# Designing a minibinder against a bacterial phosphoesterase

The target is a bacterial phosphoesterase.

Target sequence: MDEQDYTIGIISDTHGLLRPGVSTVFQDVDLIIHAGDIGSQSVLNELKSMSTVVAVRGNMDHEAWARGLPLTEVAEIGKSLVYVLHDVSRLDLEPSSSGFLAVINGHTHRPLIKKQNGVLYVNPGNSGPGSSNPTVALMHIKDGTLSARVETI

Starting binder: MEKEAIRLMLEFVKEFAKKDFSEEERELLKKIERFFEKQLRKPKPNFKNASVIFQIFLRFVKSYEEGDEEAREDSMRILFKLLKFLER

Here is the predicted structure of the unmutated complex.
Amino acid sequence: MDEQDYTIGIISDTHGLLRPGVSTVFQDVDLIIHAGDIGSQSVLNELKSMSTVVAVRGNMDHEAWARGLPLTEVAEIGKSLVYVLHDVSRLDLEPSSSGFLAVINGHTHRPLIKKQNGVLYVNPGNSGPGSSNPTVALMHIKDGTLSARVETI
Amino acid sequence: MEKEAIRLMLEFVKEFAKKDFSEEERELLKKIERFFEKQLRKPKPNFKNASVIFQIFLRFVKSYEEGDEEAREDSMRILFKLLKFLER
């Protein structure tokens, strides 16, 4: 059994801009999750140069390169399942009864970390152009415990 | 009570599978049926695993009924992925 600790970089709503500080904050992460509204293929490619990337399609990702992105995704991290979708208001399952430890989302541009019914909800906030307070999030799985924090970039 | 819930899930899948599907979709539905049948044969089925499969299956049902091809393909992809993960 793999009992490794994991560090996950969580980013959303880049809208075609990947800020230089992202590479510093996501140094040595095991996985990057992009919760949608990526904005350009170059952002996605740059993230893939840093780590393995799980990405979902946001409501603004309409171009041909983005049509291959899934609407929702299940990320397997060790023995843990994490659910990913852009707009949490469109969540159509009960994560606690489904065995998901976390739900990763974006869309609102407001960073939020809350725990509800044993499930950690993470919105990394807005990292894109025009944000006066751009953020990402880091999530840790350590000794079977999930935690997350918002990081200003 | 968990086994009875899983039996009802399986019955729903079997009834839904009588509709028209592509070959890939028929294979998925058979995999889902086999998954629930396996759970029912266990002394202690994994209800959380059955629940996640069934909840995503209900998304597939809704997308089929509404003609939402993108959601239908997405739910099918997730179901295949979950079934593979949960077999380990």

Structures and outcomes alike are computed, not measured, with each effect drawn from comparing predicted interfaces.

## Binder helices 3 and 4

Round 1: What does K48Y do in binder helix 3?

Result: Predicted affinity falls, and the starting design stays. Like the lysine, the tyrosine rests against target G99, and it adds a hydrogen bond to that residue's backbone. However, binder V52 loses touch with target F100, a nonpolar contact that may be worth more than the new bond.

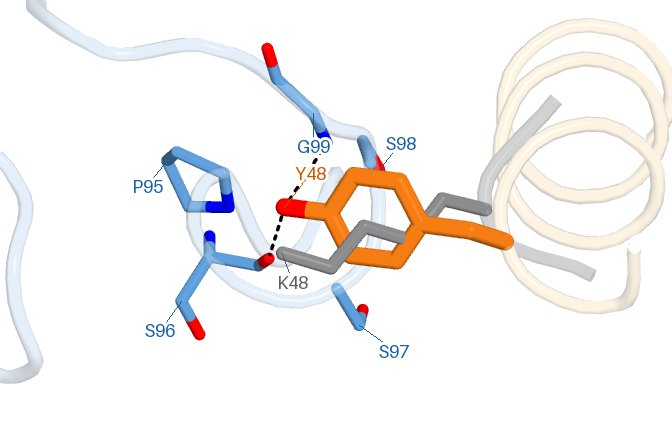
K48Y beside target P95 to G99, with the old side chain in gray, the new one in orange and target residues in blue. In every panel, a dashed line is a polar contact in that particular model; the text follows the consensus of the predictions, so the two can differ.

Round 2: What about E70Q/D74N, which turns acids in helix 4 into amides?

Result: Predicted affinity falls steeply. Binder E70 forms a salt bridge with target R57, while binder D74 hydrogen-bonds to target T72 and the backbone of target L71. Neither replacement can be placed reliably. Negative charge may matter here, though the mutations cannot be judged separately.

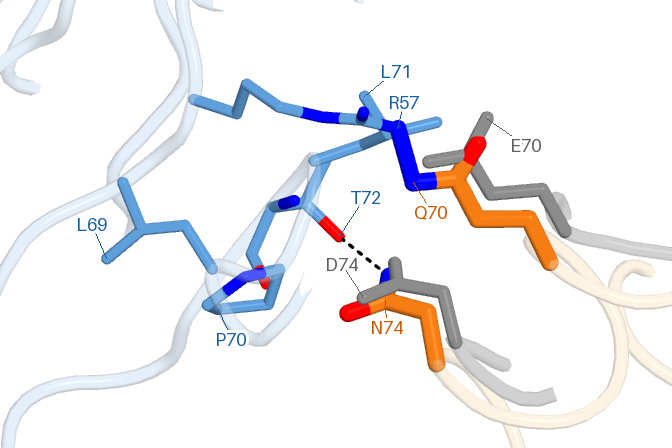
E70Q/D74N near target R57, L71 and T72.

Round 3: How does I78M fare in helix 4?

Result: Predicted affinity holds about level, so isoleucine stays. It lies against target E73 and V74, on a strand. The longer methionine also reaches target T72, with no evident benefit.

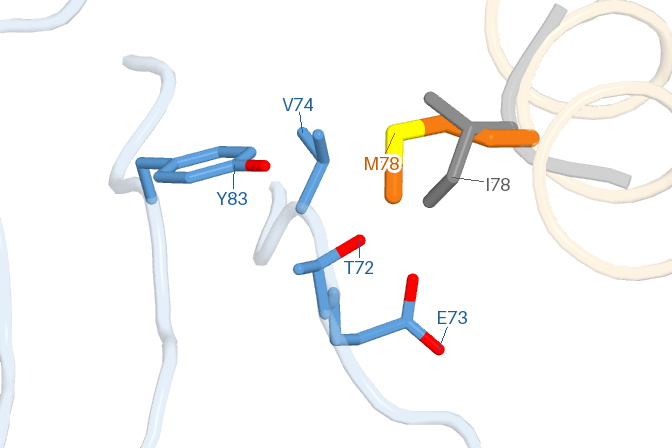
I78M with target T72, E73, V74 and Y83.

Round 4: What happens with A71V/I78L in the same helix?

Result: Predicted affinity rises sharply, making this the best design so far. Binder A71 has no stable contact, whereas valine grazes target L71. Binder L78 keeps the contact with target V74 but gives up target E73. A better nonpolar fit is plausible, but these small shifts hardly explain the gain, and neither mutation can be credited alone.

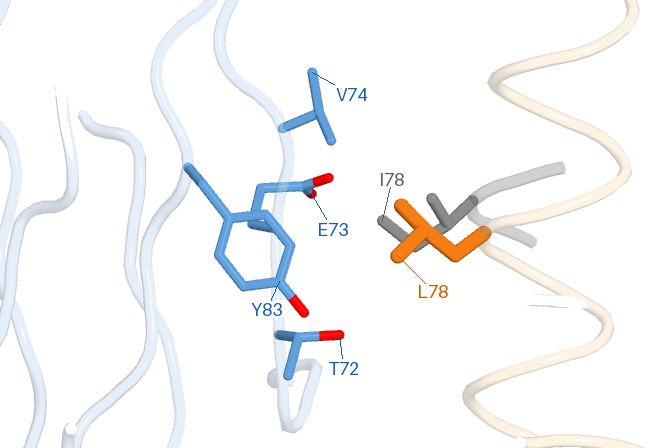
I78L with target T72, E73, V74 and Y83.

## Helix 3 and binder position 71

Round 5: What does K48Y do with A71V/I78L in place?

Result: Predicted affinity falls, and lysine is retained. Here it only skims the target loop from S96 to G99, while tyrosine settles against target S97, S98 and G99. The closer contact does not explain the loss.

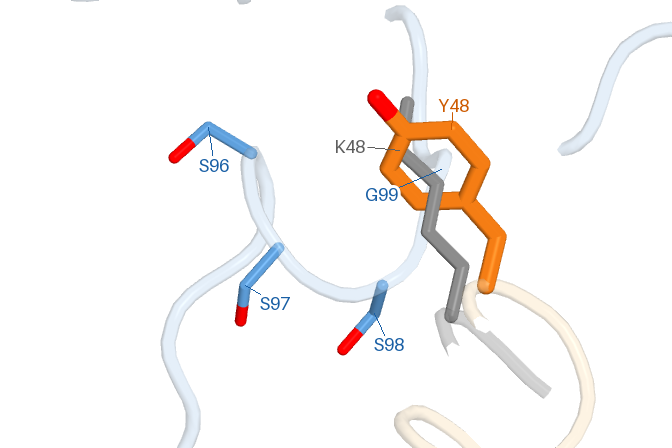
K48Y beside target S96 to G99.

Round 6: How does V71M, a longer side chain in helix 4, compare?

Result: Valine stays, because predicted affinity falls. Both side chains merely brush target L71, so methionine's extra reach finds no new partner, and the contacts leave the drop unexplained.

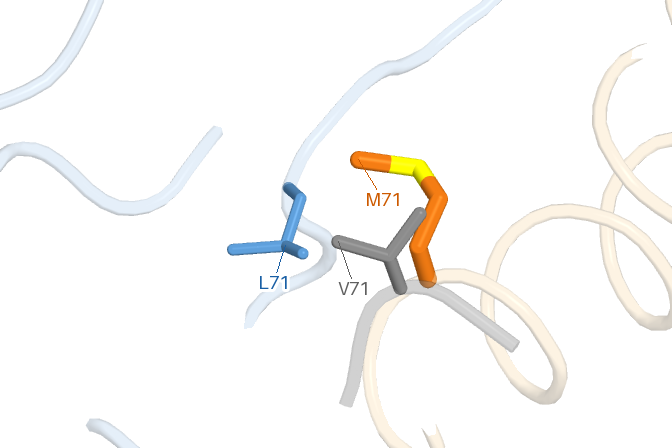
Binder V71M next to target L71.

Round 7: What follows from K48N/Q55H in helix 3?

Result: There is a large fall in predicted affinity. Binder Q55 lies against target L93 and hydrogen-bonds to target S98 and the backbone of target E94. Histidine loses these bonds and only grazes target D92 and S98. Binder position 48 touches the loop lightly before and after, so Q55H is the likelier cause, though it is not tested alone.

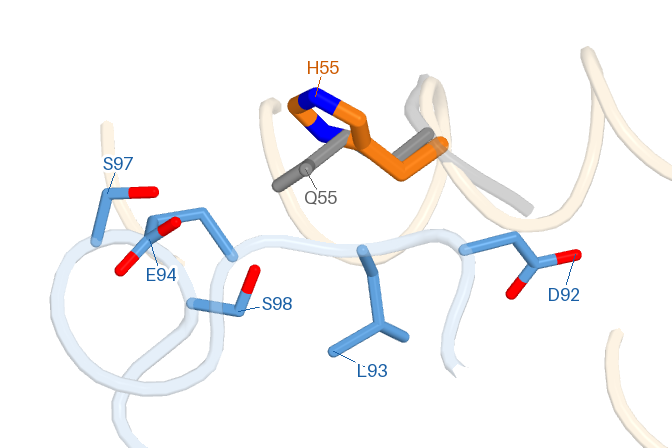
Q55H among target D92, L93, E94, S97 and S98.

Round 8: What about V52W/V71L, which enlarges side chains in helices 3 and 4?

Result: Predicted affinity falls sharply. Binder V52 sits against target S98 and F100, and tryptophan extends this to target L81. Binder K48 gains contact with target S97, while the new leucine, like valine, just brushes target L71. The bulky ring may fit awkwardly, but the leucine could also contribute, as methionine at that position is unfavorable.

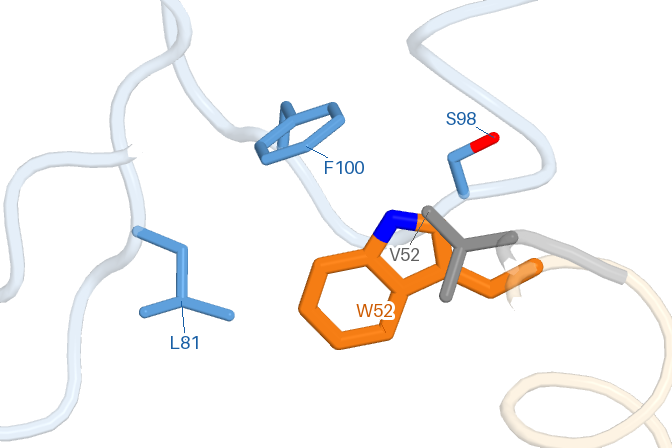
V52W with target L81, S98 and F100.

## The charged side chains

Round 9: How does the binder respond to R59S/E70R, in helices 3 and 4?

Result: Predicted affinity falls far below that of the best design so far. Binder R59 pairs with target D92 and hydrogen-bonds to target T72 and Y83, while binder E70 pairs with target R57. The placement of both new residues is uncertain. Serine is probably too short to replace arginine, and an arginine at binder position 70 may repel target R57.

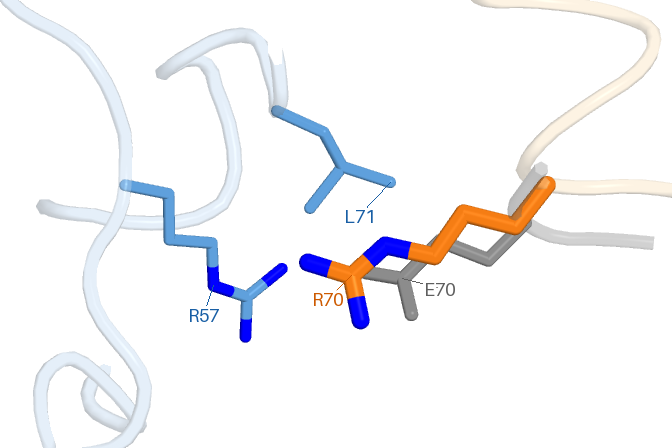
E70R near target R57 and L71.

Round 10: What does the charge reversal R77E do in helix 4?

Result: Predicted affinity falls, so arginine remains. It rests on target P70, hydrogen-bonds to the backbone of target T72 and forms a salt bridge with target E73. Glutamate makes no lasting contact, probably because E73 repels it. Binder D74 and K81 also lose their bonds to the backbones of target T72 and V74, respectively.

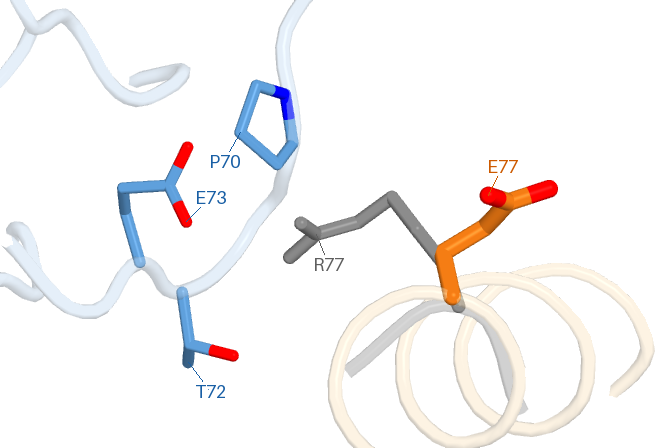
R77E with target P70, T72 and E73.

## Binder positions 47 to 52, and 74

Round 11: What is the effect of V52L in helix 3?

Result: Predicted affinity rises, and V52L joins A71V/I78L in the best design so far. Leucine meets the same target residues as valine, S98 and F100, while binder I56 loses contact with target L93. The modestly larger nonpolar side chain may fill the space beside target F100 more snugly.

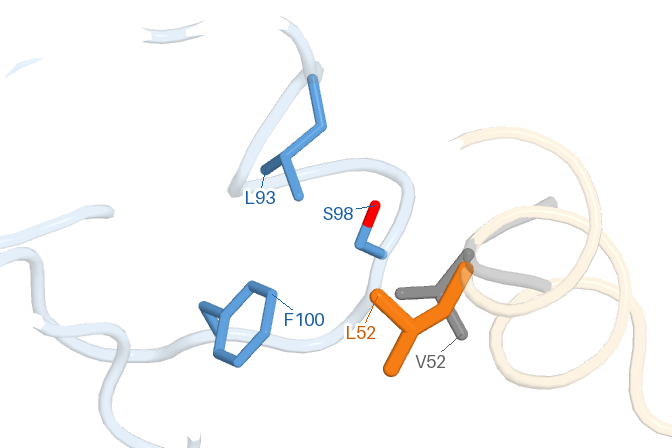
V52L with target L93, S98 and F100.

Round 12: How does L52K/D74E, spanning helices 3 and 4, turn out?

Result: Predicted affinity falls steeply. Lysine keeps leucine's partners, reaches target L81 and bonds to the backbone of target S98. Glutamate gains a salt bridge with target R57 but loses aspartate's hydrogen bonds to target T72. Elsewhere, binder K48 meets target G99, binder F85 meets target K79, and binder R77 leaves target P70. A charge beside nonpolar target F100, the lost bonds, or both may outweigh the additions.

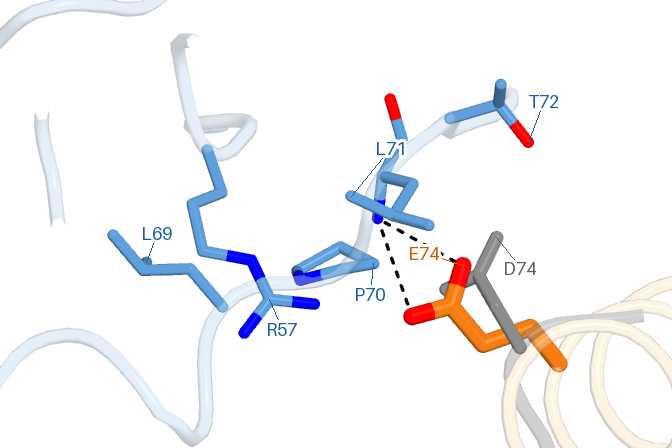
D74E near target R57, P70, L71 and T72.

Round 13: What does K48Y do alongside binder L52?

Result: Predicted affinity is essentially unchanged, and the mutation is not kept. As in round 5, tyrosine lies against target S97, S98 and G99, where lysine only skims the loop. The designs differ only by V52L, which suggests that this neighbor influences how well tyrosine is tolerated.

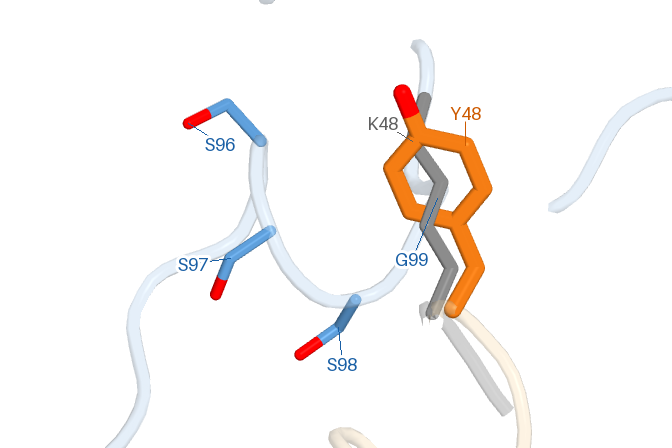
K48Y beside target S96 to G99.

Round 14: What comes of N49Q in helix 3?

Result: Predicted affinity barely moves, so asparagine stays. Neither amide has a stable contact with the target, which probably makes the extra length irrelevant.

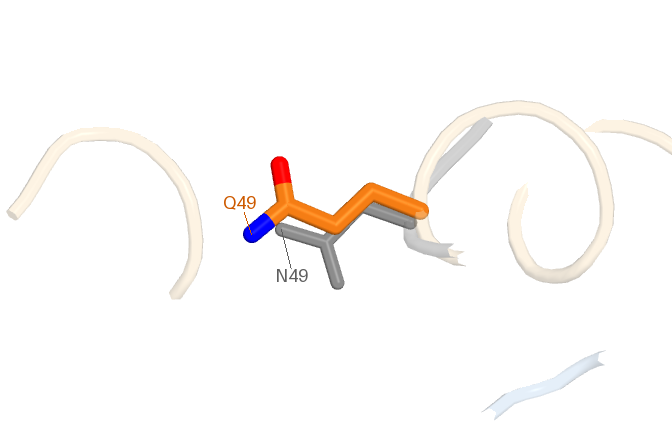
N49Q, with no target residue near enough to draw.

Round 15: And F47M/A50V, in the same helix?

Result: Predicted affinity stays about the same, and neither mutation is adopted. Binder F47 and A50 make no lasting target contact. Methionine just grazes target S97 and valine finds no partner, so both positions appear peripheral.

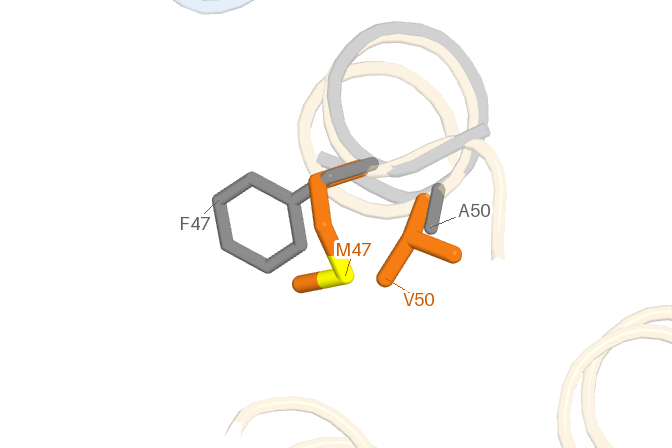
F47M/A50V, with no target residue near enough to draw.

## The salt bridges

Round 16: What does E70D/R77F do in helix 4?

Result: The pair brings a large fall in predicted affinity. The shorter aspartate keeps the salt bridge to target R57 but no longer touches target L71. Phenylalanine loses arginine's hold on target P70, T72 and E73, and binder D74 loses its bond to the backbone of target T72. Round 10 suggests that removing R77 accounts for some of this, while the share of E70D is unknown.

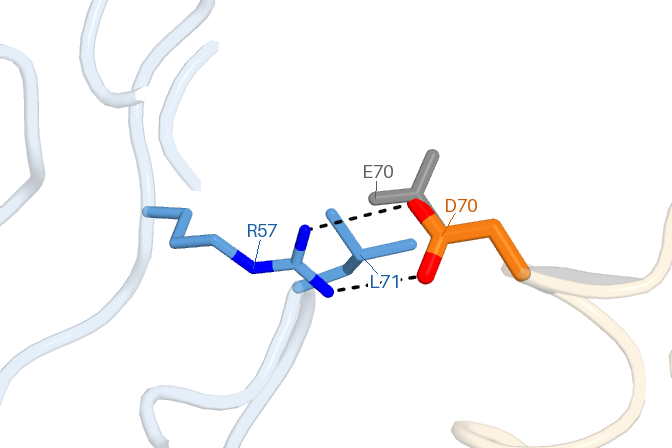
E70D near target R57 and L71.

Round 17: What about R59L/R88Y, in helix 3 and at the binder's C-terminus?

Result: Predicted affinity falls sharply, and both arginines stay. Leucine touches target D92 but cannot form the salt bridge or hydrogen-bond to target T72 and Y83. Tyrosine gives up the salt bridge to target E76 and finds no stable partner. Binder Q55 gains a hydrogen bond to target S97, apparently too little to compensate. Either mutation could drive the loss.

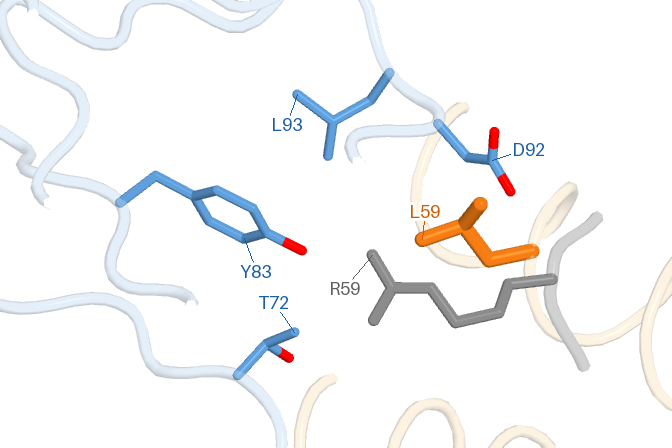
R59L among target T72, Y83, D92 and L93.

## The whole interface

The best design overall carries V52L/A71V/I78L. Its interface is modelled with confidence, and its predicted affinity is far above the starting design's.

Final binder: MEKEAIRLMLEFVKEFAKKDFSEEERELLKKIERFFEKQLRKPKPNFKNASLIFQIFLRFVKSYEEGDEEVREDSMRLLFKLLKFLER

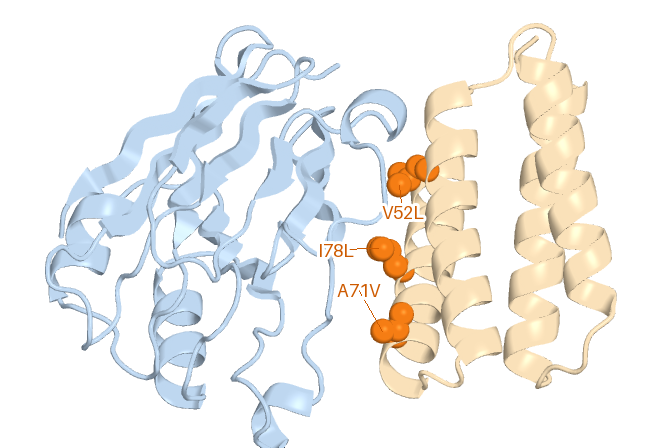
The final complex, with the target in pale blue, the binder in pale orange and side chains that differ from the start as orange spheres.

What does this target want from a binder?

The predictions favor moderately sized nonpolar side chains: binder L52 against target S98 and F100, and, as a pair, binder V71 near target L71 with binder L78 on target V74.

They also favor keeping the polar network. Binder Q55 bonds to the target loop at E94 and S98, and binder D74 to target L71 and T72. Binder R59, E70 and R77 meet opposite charges on target D92, R57 and E73, respectively. Of these positions, only 77 is tested alone. Along the target strand, binder K81 and R88 form salt bridges with target E73 and E76, while binder L82 and F85 supply nonpolar contact, though their individual worth is untested.

The predictions argue against removing or reversing the network's charges and against lengthening binder V71. Less certainly, they disfavor a bulky or charged residue at binder position 52. Mutations at binder positions 47 to 50 bring no predicted gain, and extra contacts alone are a poor guide to predicted affinity.